# Side-chain replacements in a nanobody against a Flavobacterium DUF4375 protein

The starting design is a 113-residue nanobody (VHH) modelled against a largely helical face of a DUF4375 domain-containing protein from Flavobacterium. All structures, and all verdicts on whether binding rises or falls, are computed rather than measured.

Target sequence: MEYVLEKIIEAIDAAKPNLPSKEILSTIAFKWNNNELTTWDGGFDLNEKKREKIVHLLAPNFIKKDSNYLEILRFLLSQEIENCCEGEFCTTTLRNCYDYLANYKNLEDVLLLLSANDDTSFDANSALFKDRLFYNGYTNVIKYIKSQKNIDKEIIERFEYYGNYFGYNAE

Starting nanobody: EVQLVESGGGVVQPGGSLRLSCVASRIILKYSTTAWYRQTPGNQRDWLATIFGEDVQTYADSVKGRFTVSRDNAKNTVYLQMNSLRPEDTALYYCRDSSGSYWGQGTLVTVSS

Here is the predicted structure of the unmutated complex.
């Protein structure tokens, strides 16, 4: 089902602070077109351009850190991360969503932000600023990460590596 | 330590069904996606399906209608139900989670007559 962009925005606004219906979200979620013609051409995310337009239209709400738009921002970032993982390049949309979410300064988002930096592509790793991971302070971030049930030791090591790189762990 | 463990693969006749499981040993993945991929020798991994939460799914056209991805957050498990299997579905199947991307060892599916 294809929805006009205006209808998607209306559904987001009507559902906030919750996510809209799965039917709406599915029309803007990551969907990869495996290129069956050749393996060297790769594929592309069929819904990336629609997400780009949505992020642009919602940007004023993200910039003012409106808490009612936090859930849709987390969804949009998660879909851009998946696209970057498969497409191996950092879009402007990924960068914008990453920076918007980081500016909300919620500790629970640091794992999603780390994923955008480290687990997607070399291009994203080069383009995204890792100081954003520590907006809540190095000690607070490390304490939060270590408190997570079944946290992978490698994740703790990644945050500690970045903290050492910026000199935060000496303070 | 392996963060994701795939299971449920095996040998099945064409037209058969299998259900694959992907058990995550990391934190609850409220805002992440889990995706299924498959790979044959000498080829790149092909994306098959992605699920966000428990009910926002997307599918590759090659498997839409035959494969269903689902998620049980209480069990920290993602499933891939594969129906109407064909010989070209023979592959090593992997799951991946967007919030901390590890590739597991995969689970082998062989569809042979």
């Amino acid at each position: 089902m294809e929805y006009v962009l205006e209808k998607i925005i209306e559904a987001i606004d009507a559902a906030k602070p919750n996510l809209p219906s799965k039917e709406i979200l599915s029309t803007i979620a990551f969907k990869w077109n495996n290129n069956e013609l050749t393996t060297w051409d790769g594929g592309f995310d069929l819904n990336e351009k629609k997400r780009e337009k949505i992020v642009h239209l919602l940007a004023p709400n993200f910039i003012k850190k409106d808490s009612n738009y936090l859930e849709i921002l987390r969804f949009l970032l998660s879909q851009e991360i998946e696209n970057c993982c498969e497409g191996e390049f950092c879009t402007t949309t990924l960068r914008n969503c990453y920076d918007y979410l980081a500016n909300y300064k919620n500790l629970e988002d640091v794992l999603l932000l780390l994923s955008a930096n480290d687990d997607t592509s070399f291009d994203a790793n080069s383009a995204l600023f890792k100081d954003r991971l520590f907006y809540n302070g190095y000690t607070n971030v490390i304490k939060y990460i270590k408190s997570q049930k079944n946290i992978d030791k490698e994740i703790i090591e990644r945050f500690e590596y970045y903290g050492n790189y910026f000199g935060y762990n000496a303070e | 330590e392996v963060q994701l463990v795939e299971s449920g693969g095996g040998v099945v006749q064409p037209g058969g069904s299998l259900r694959l499981s992907c058990v995550a040993s990391r934190i609850i993945l409220k805002y992440s996606t889990t995706a299924w991929y498959r790979q044959t020798p000498g080829n790149q991994r092909d994306w098959l399906a992605t699920i966000f939460g428990e009910d926002v799914q997307t599918y590759a056209d090659s498997v839409k209608g035959r494969f269903t991805v689902s998620r049980d957050n209480a069990k920290n498990t993602v499933y891939l139900q594969m129906n109407s299997l064909r010989p070209e579905d023979t592959a090593l199947y992997y799951c991946r989670d967007s919030s901390g991307s590890y590739w597991g060892q995969g689970t082998l599916v062989t569809v042979s007559s």

Numbering runs sequentially along each chain, with no antibody scheme. Target residues are always labelled as such, and the rest are the binder's.

In CDR2, Phe52 rests against target Phe75 and Ser78, while Thr58 lies along the target's Ala29–Lys31 loop. The framework holds the same loop, with Trp47 against target Phe30, Lys31 and Trp32, and Asp61 paired with target Lys31. Thr33, Tyr37 and Arg96 all make polar contacts with target Glu82.

Each variant is built on the best design so far, called the parent sequence.

## Arginine for Tyr31, tryptophan for Thr50, valine for Ser101

Tyr31 in CDR1 lies against target Glu71 and Arg74 and hydrogen-bonds to both. Thr50 in CDR2 only grazes target Phe30, as Ser101 in CDR3 does target Asp119. The predicted effect of replacing all three is strongly unfavorable for binding.

The variant has no reliable placement on the target. Losing the tyrosine's contacts is a plausible cause, but the three replacements cannot be separated.

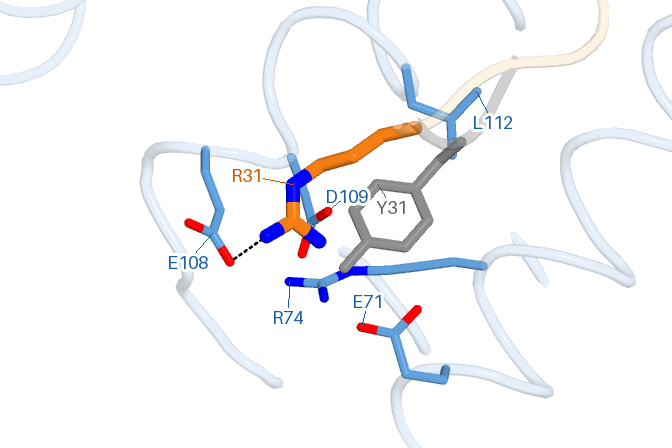
Arginine (orange) in place of Tyr31 (gray), with target residues including Glu71, Arg74 and Leu112 in blue. Each close-up shows one of several predicted models, with close polar atoms joined by dashes; the text goes by what most predictions agree on, which may be fewer bonds.

## Leucine for both Ile27 and Ser98

Ile27 in CDR1 touches target Ile151, and Ser98 in CDR3 makes a backbone hydrogen bond to target Ser115. Following these replacements, the nanobody is expected to bind much more weakly.

No dependable complex emerges to show why. Leucine branches differently from isoleucine and is much bulkier than serine, so either site could be responsible.

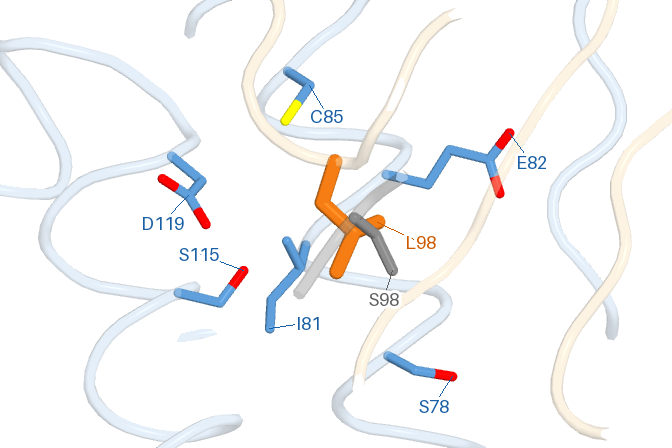
Leucine in place of Ser98, near target Glu82, Cys85 and Ser115.

## Proline for Thr50, lysine for Ser101

The original residues make only glancing contact, with target Phe30 and Asp119 respectively. As long as this pair of replacements is included, the binder is predicted to fall far short of the parent sequence.

Its position on the target becomes uncertain. Proline lacks a backbone NH and may disturb the strand leading into CDR2, though the lysine could also contribute.

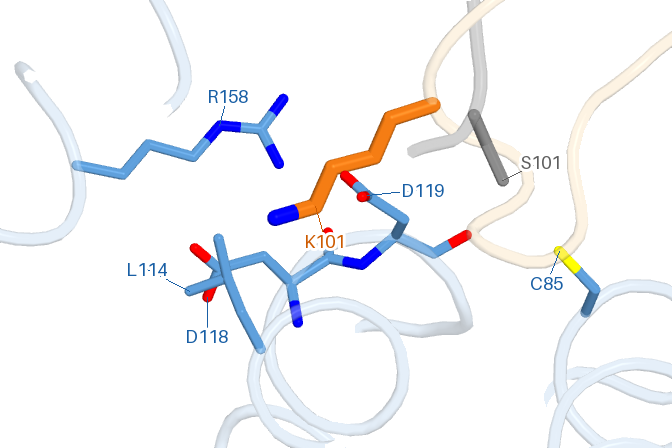
Lysine in place of Ser101, overlaid on the parent's pose near target Asp118, Asp119 and Arg158.

## Alanine for Thr50, glycine for Ser101

The same two residues, at the edges of target Phe30 and Asp119, now become smaller. Here's the takeaway: modelled binding deteriorates sharply.

No convincing pose is found, and the light original contacts don't explain so large a drop.

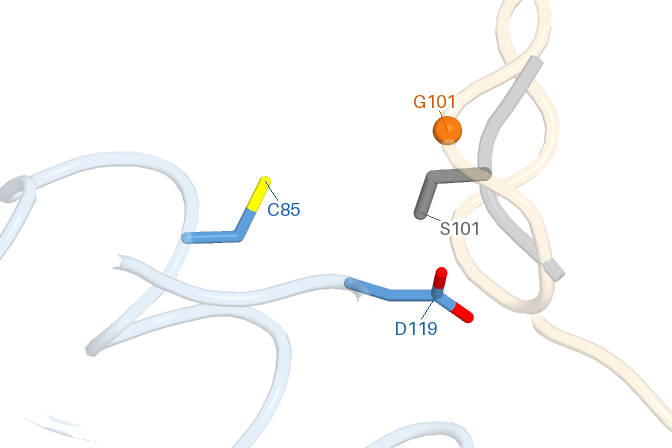
Glycine in place of Ser101, with target Cys85 and Asp119.

## Leucine for Arg26

Arg26 in CDR1 brushes target Asn150 and Ile155. With leucine in place of Arg26, predicted recognition of the target improves over the parent sequence, and the replacement is carried forward.

Leu26 settles against target Asp152. An arginine might seem the natural neighbor for an aspartate, but this one formed no salt bridge. A compact, less flexible side chain probably fits this edge more easily.

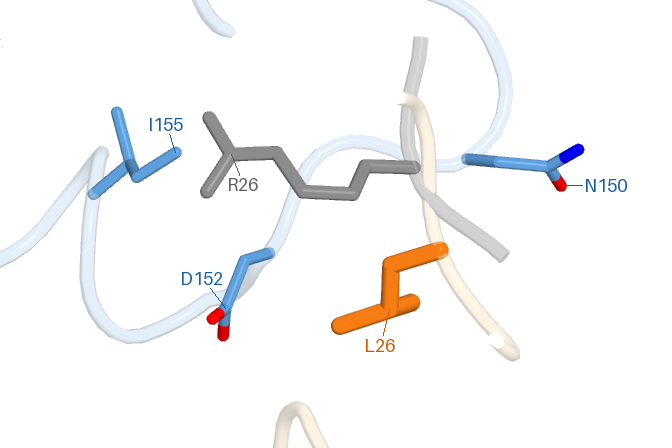
Leucine in place of Arg26, beside target Asn150, Asp152 and Ile155.

## Leucine for Tyr31, tyrosine for Thr33, arginine for Phe52

In the new parent, Tyr31 hydrogen-bonds to target Glu71 and leans on target Arg74 and Leu112. Thr33 in CDR1 bonds to target Glu82, and Phe52 covers target Phe75 and Ser78. This variant versus the parent sequence: far weaker, by prediction.

It cannot be placed with confidence. Three established contacts change together, and a charge arrives where an aromatic ring sat, so there are several suspects.

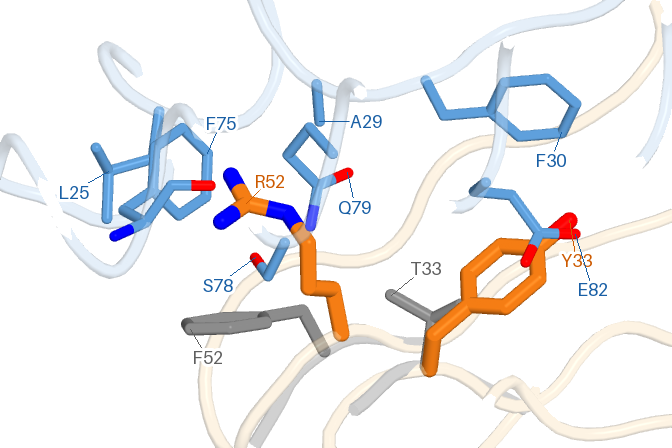
Arginine in place of Phe52 and tyrosine in place of Thr33, overlaid on the parent's pose near target Phe75, Ser78 and Glu82.

## Methionine for Tyr31, tyrosine for Ser98

Tyr31 contacts target Glu71, Arg74 and Leu112, while the Ser98 backbone bonds to target Ser115. The computed effect of this pair is unfavorable for binding.

Tyr98 keeps the backbone bond and adds packing against target Ser115, and Ile27 picks up target Lys149. Met31, however, only skims target Leu19, Glu71 and Ser78. The added contacts apparently fail to make up for the ring and hydroxyl lost at position 31, although neither replacement is tested alone.

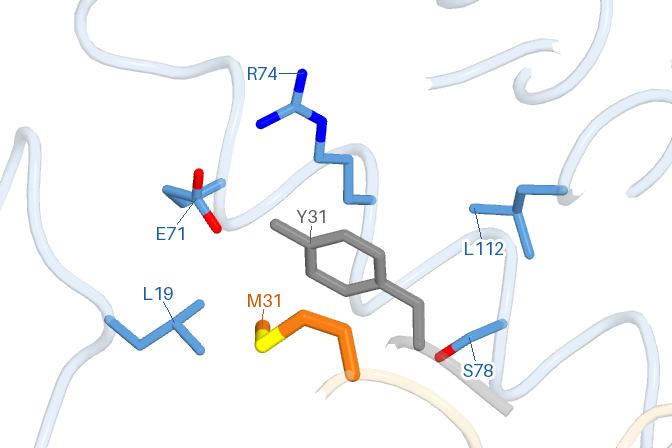
Methionine in place of Tyr31, among target Leu19, Glu71, Arg74 and Leu112.

## Aspartate for Thr33, glycine for Ala35

Thr33 hydrogen-bonds to target Glu82, which its CDR1 neighbor Ala35 just reaches. After both replacements, the nanobody is predicted to bind far more weakly.

There is no trustworthy pose to inspect. Aspartate would put a negative charge beside that glutamate, and glycine may loosen the supporting strand.

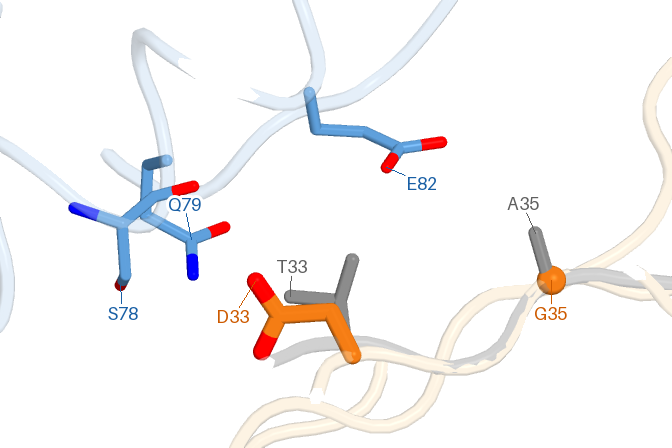
Aspartate in place of Thr33 and glycine in place of Ala35, overlaid on the parent's pose by target Ser78, Gln79 and Glu82.

## Tyrosine for Thr58, tryptophan for Tyr59

Thr58 fits against target Ala29, Phe30 and Lys31 and hydrogen-bonds to the backbone of target Phe30. Next to it in CDR2, Tyr59 has marginal contact with target Lys31. With both larger residues included, the binder is expected to underperform the parent sequence by a wide margin.

No clear binding mode remains. A tyrosine probably cannot put its hydroxyl where the short threonine does, and the tryptophan may add crowding.

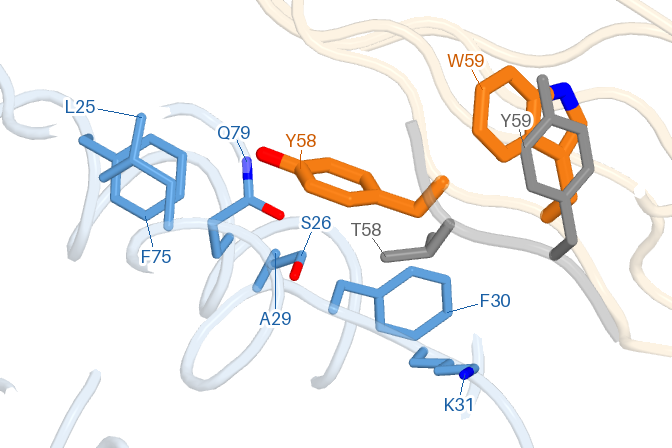
Tyrosine in place of Thr58 and tryptophan in place of Tyr59, with target Ala29, Phe30 and Lys31.

## Proline for Phe52

Phe52 lays its ring over target Phe75 and Ser78. The takeaway for proline in place of Phe52 is that predicted binding deteriorates severely.

This one replacement is enough to lose a reliable pose. Proline both removes the aromatic surface and constrains the CDR2 backbone, and either could account for that.

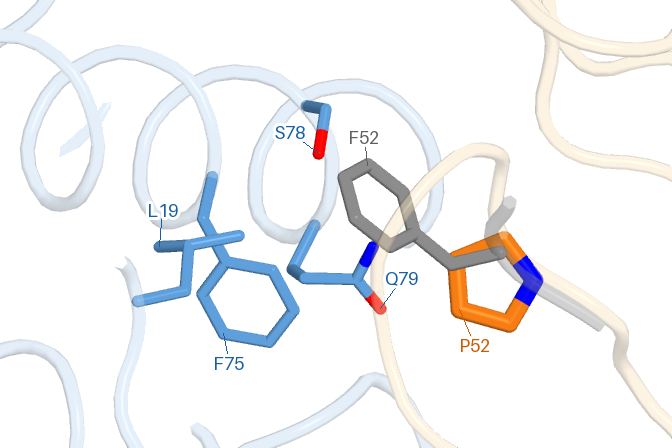
Proline in place of Phe52, overlaid on the parent's pose against target Leu19, Phe75 and Ser78.

## Asparagine for Arg96, aspartate for Ser99, arginine for Gly100

All three sit in CDR3. Arg96 forms salt bridges with target Glu82 and Glu86, Ser99 lightly touches target Ser115 and Asp119, and Gly100 grazes that same aspartate. In this variant, computed recognition is far poorer than in the parent sequence.

The complex is too uncertain to read. Removing salt bridges and adding a carboxylate could both be costly on such an acidic surface.

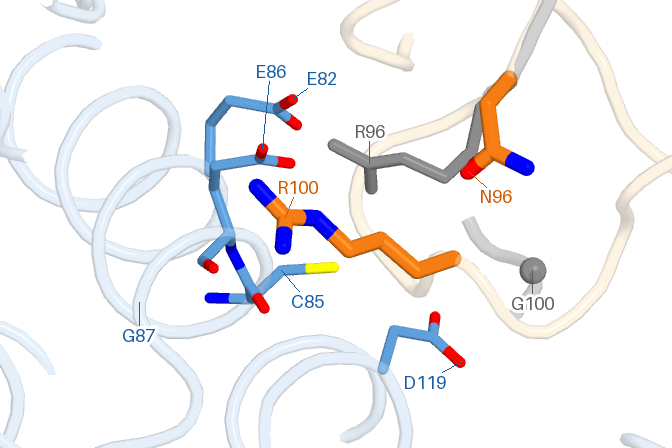
Arginine in place of Gly100 and asparagine in place of Arg96, overlaid on the parent's pose near target Glu82, Glu86 and Asp119.

## Aspartate for Ser99

Here Ser99, on the fringe of target Ser115 and Asp119, changes alone. Aspartate in place of Ser99 versus the parent sequence: much weaker predicted binding.

Again no credible pose appears, perhaps because of repulsion from target Asp119. This replacement could have been sufficient to sink the previous variant, so that result says little about the other two positions.

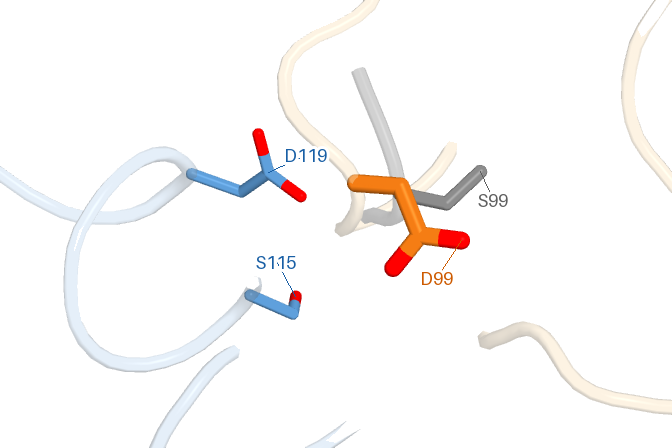
Aspartate in place of Ser99, overlaid on the parent's pose beside target Ser115 and Asp119.

## Tryptophan for Phe52, glycine for Ser99, arginine for Gly100

Phe52 sits on target Phe75 and Ser78, while Ser99 and Gly100 both skirt target Asp119. The predicted effect is favorable for binding, and all three replacements join the parent sequence.

Trp52 keeps contact with target Phe75, reaches target Leu19 and hydrogen-bonds to target Ser78. Val56 also gains contact with target Phe75. Gly99 and Arg100 touch the target only lightly. The indole, with its broader surface and NH donor, is a plausible contributor, as is extra positive charge near target Asp119 and Asp152, but the credit belongs to the set.

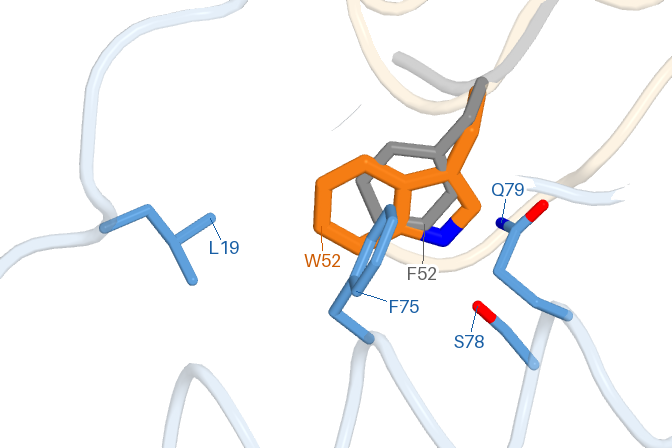
Tryptophan in place of Phe52, with target Leu19, Phe75, Ser78 and Gln79.

## Glutamine for Thr50, asparagine for Tyr102

Thr50 still hardly reaches target Phe30, and Tyr102 in CDR3 has no persistent contact in this parent. Following these replacements, the nanobody is predicted to bind more strongly, and both are kept.

Gln50 lies against target Phe30 and hydrogen-bonds to its backbone and to target Gln79. Asn102 finds no lasting partner. Elsewhere, Ser98 gains a hydrogen bond to target Glu82, and Val56 loses target Phe75. Glutamine seems long enough to bridge the target's loop and helix, though its effect is not isolated.

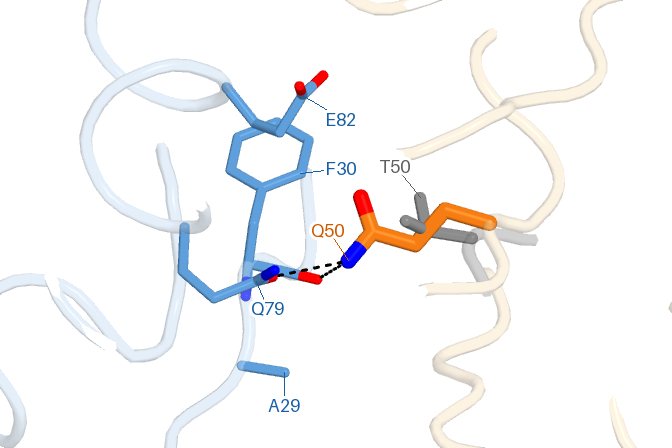
Glutamine in place of Thr50, with target Ala29, Phe30, Gln79 and Glu82.

## Threonine for Gln50, tyrosine for Trp52

Gln50 links target Phe30 and Gln79, while Trp52 covers target Leu19, Phe75 and Ser78 and bonds to that serine. As long as it carries these two replacements, the binder is expected to trail far behind the parent sequence.

Thr50 returns to a faint contact with target Phe30. Tyr52 still meets target Phe75 and Ser78 but loses the hydrogen bond and target Leu19. The drop probably reflects lost reach and hydrogen bonding, in unknown shares between the two sites.

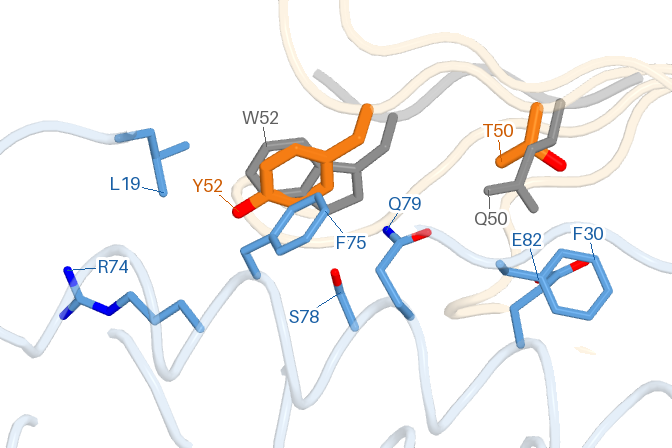
Tyrosine in place of Trp52 and threonine in place of Gln50, with target Leu19, Phe30, Phe75, Ser78 and Gln79.

## The final design

The best design carries Leu26, Gln50, Trp52, Gly99, Arg100 and Asn102. Its predicted binding is far better than that of the starting design, and its interface is modelled with confidence.

Final sequence: EVQLVESGGGVVQPGGSLRLSCVASLIILKYSTTAWYRQTPGNQRDWLAQIWGEDVQTYADSVKGRFTVSRDNAKNTVYLQMNSLRPEDTALYYCRDSGRSNWGQGTLVTVSS

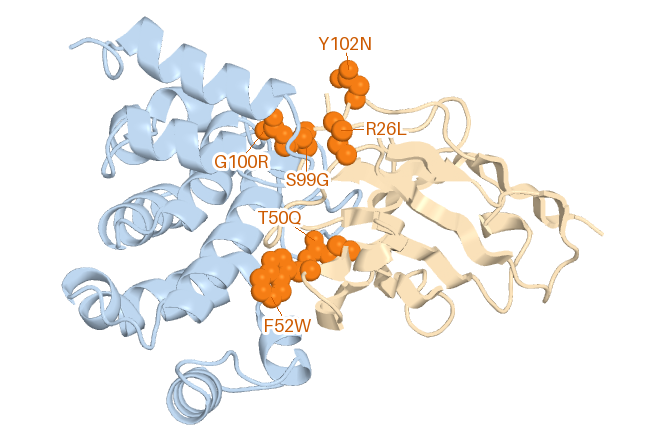
The final complex, with the target pale blue, the binder pale orange and side chains that differ from the start as orange spheres.

## What this target wants from a binder

The predictions favor an interface centered on CDR2. Position 52 suits a large aromatic with a hydrogen-bond donor, facing target Leu19, Phe75 and Ser78. Position 50 suits an amide long enough to reach target Phe30 and Gln79. The small Thr58 hydroxyl, the Trp47 ring and the Asp61 charge hold the target loop around Lys31, although the last two are never varied.

In CDR1, they favor leucine at 26 and tyrosine at 31, which ends up against target Arg74 and Leu112. The target's acidic stretch is best met by hydroxyls and positive charge: in the final model, Ser98 bonds to target Glu82, Tyr37 bonds to target Glu86, and Arg100 forms a salt bridge with target Asp119.

The clearest things to avoid are aspartate at 99 and proline at 52, each predicted to be damaging alone. With less certainty, because they come in combinations, the predictions also disfavor an acid at 33, extra bulk at 58 and 59, and replacing Tyr31 or Ser101.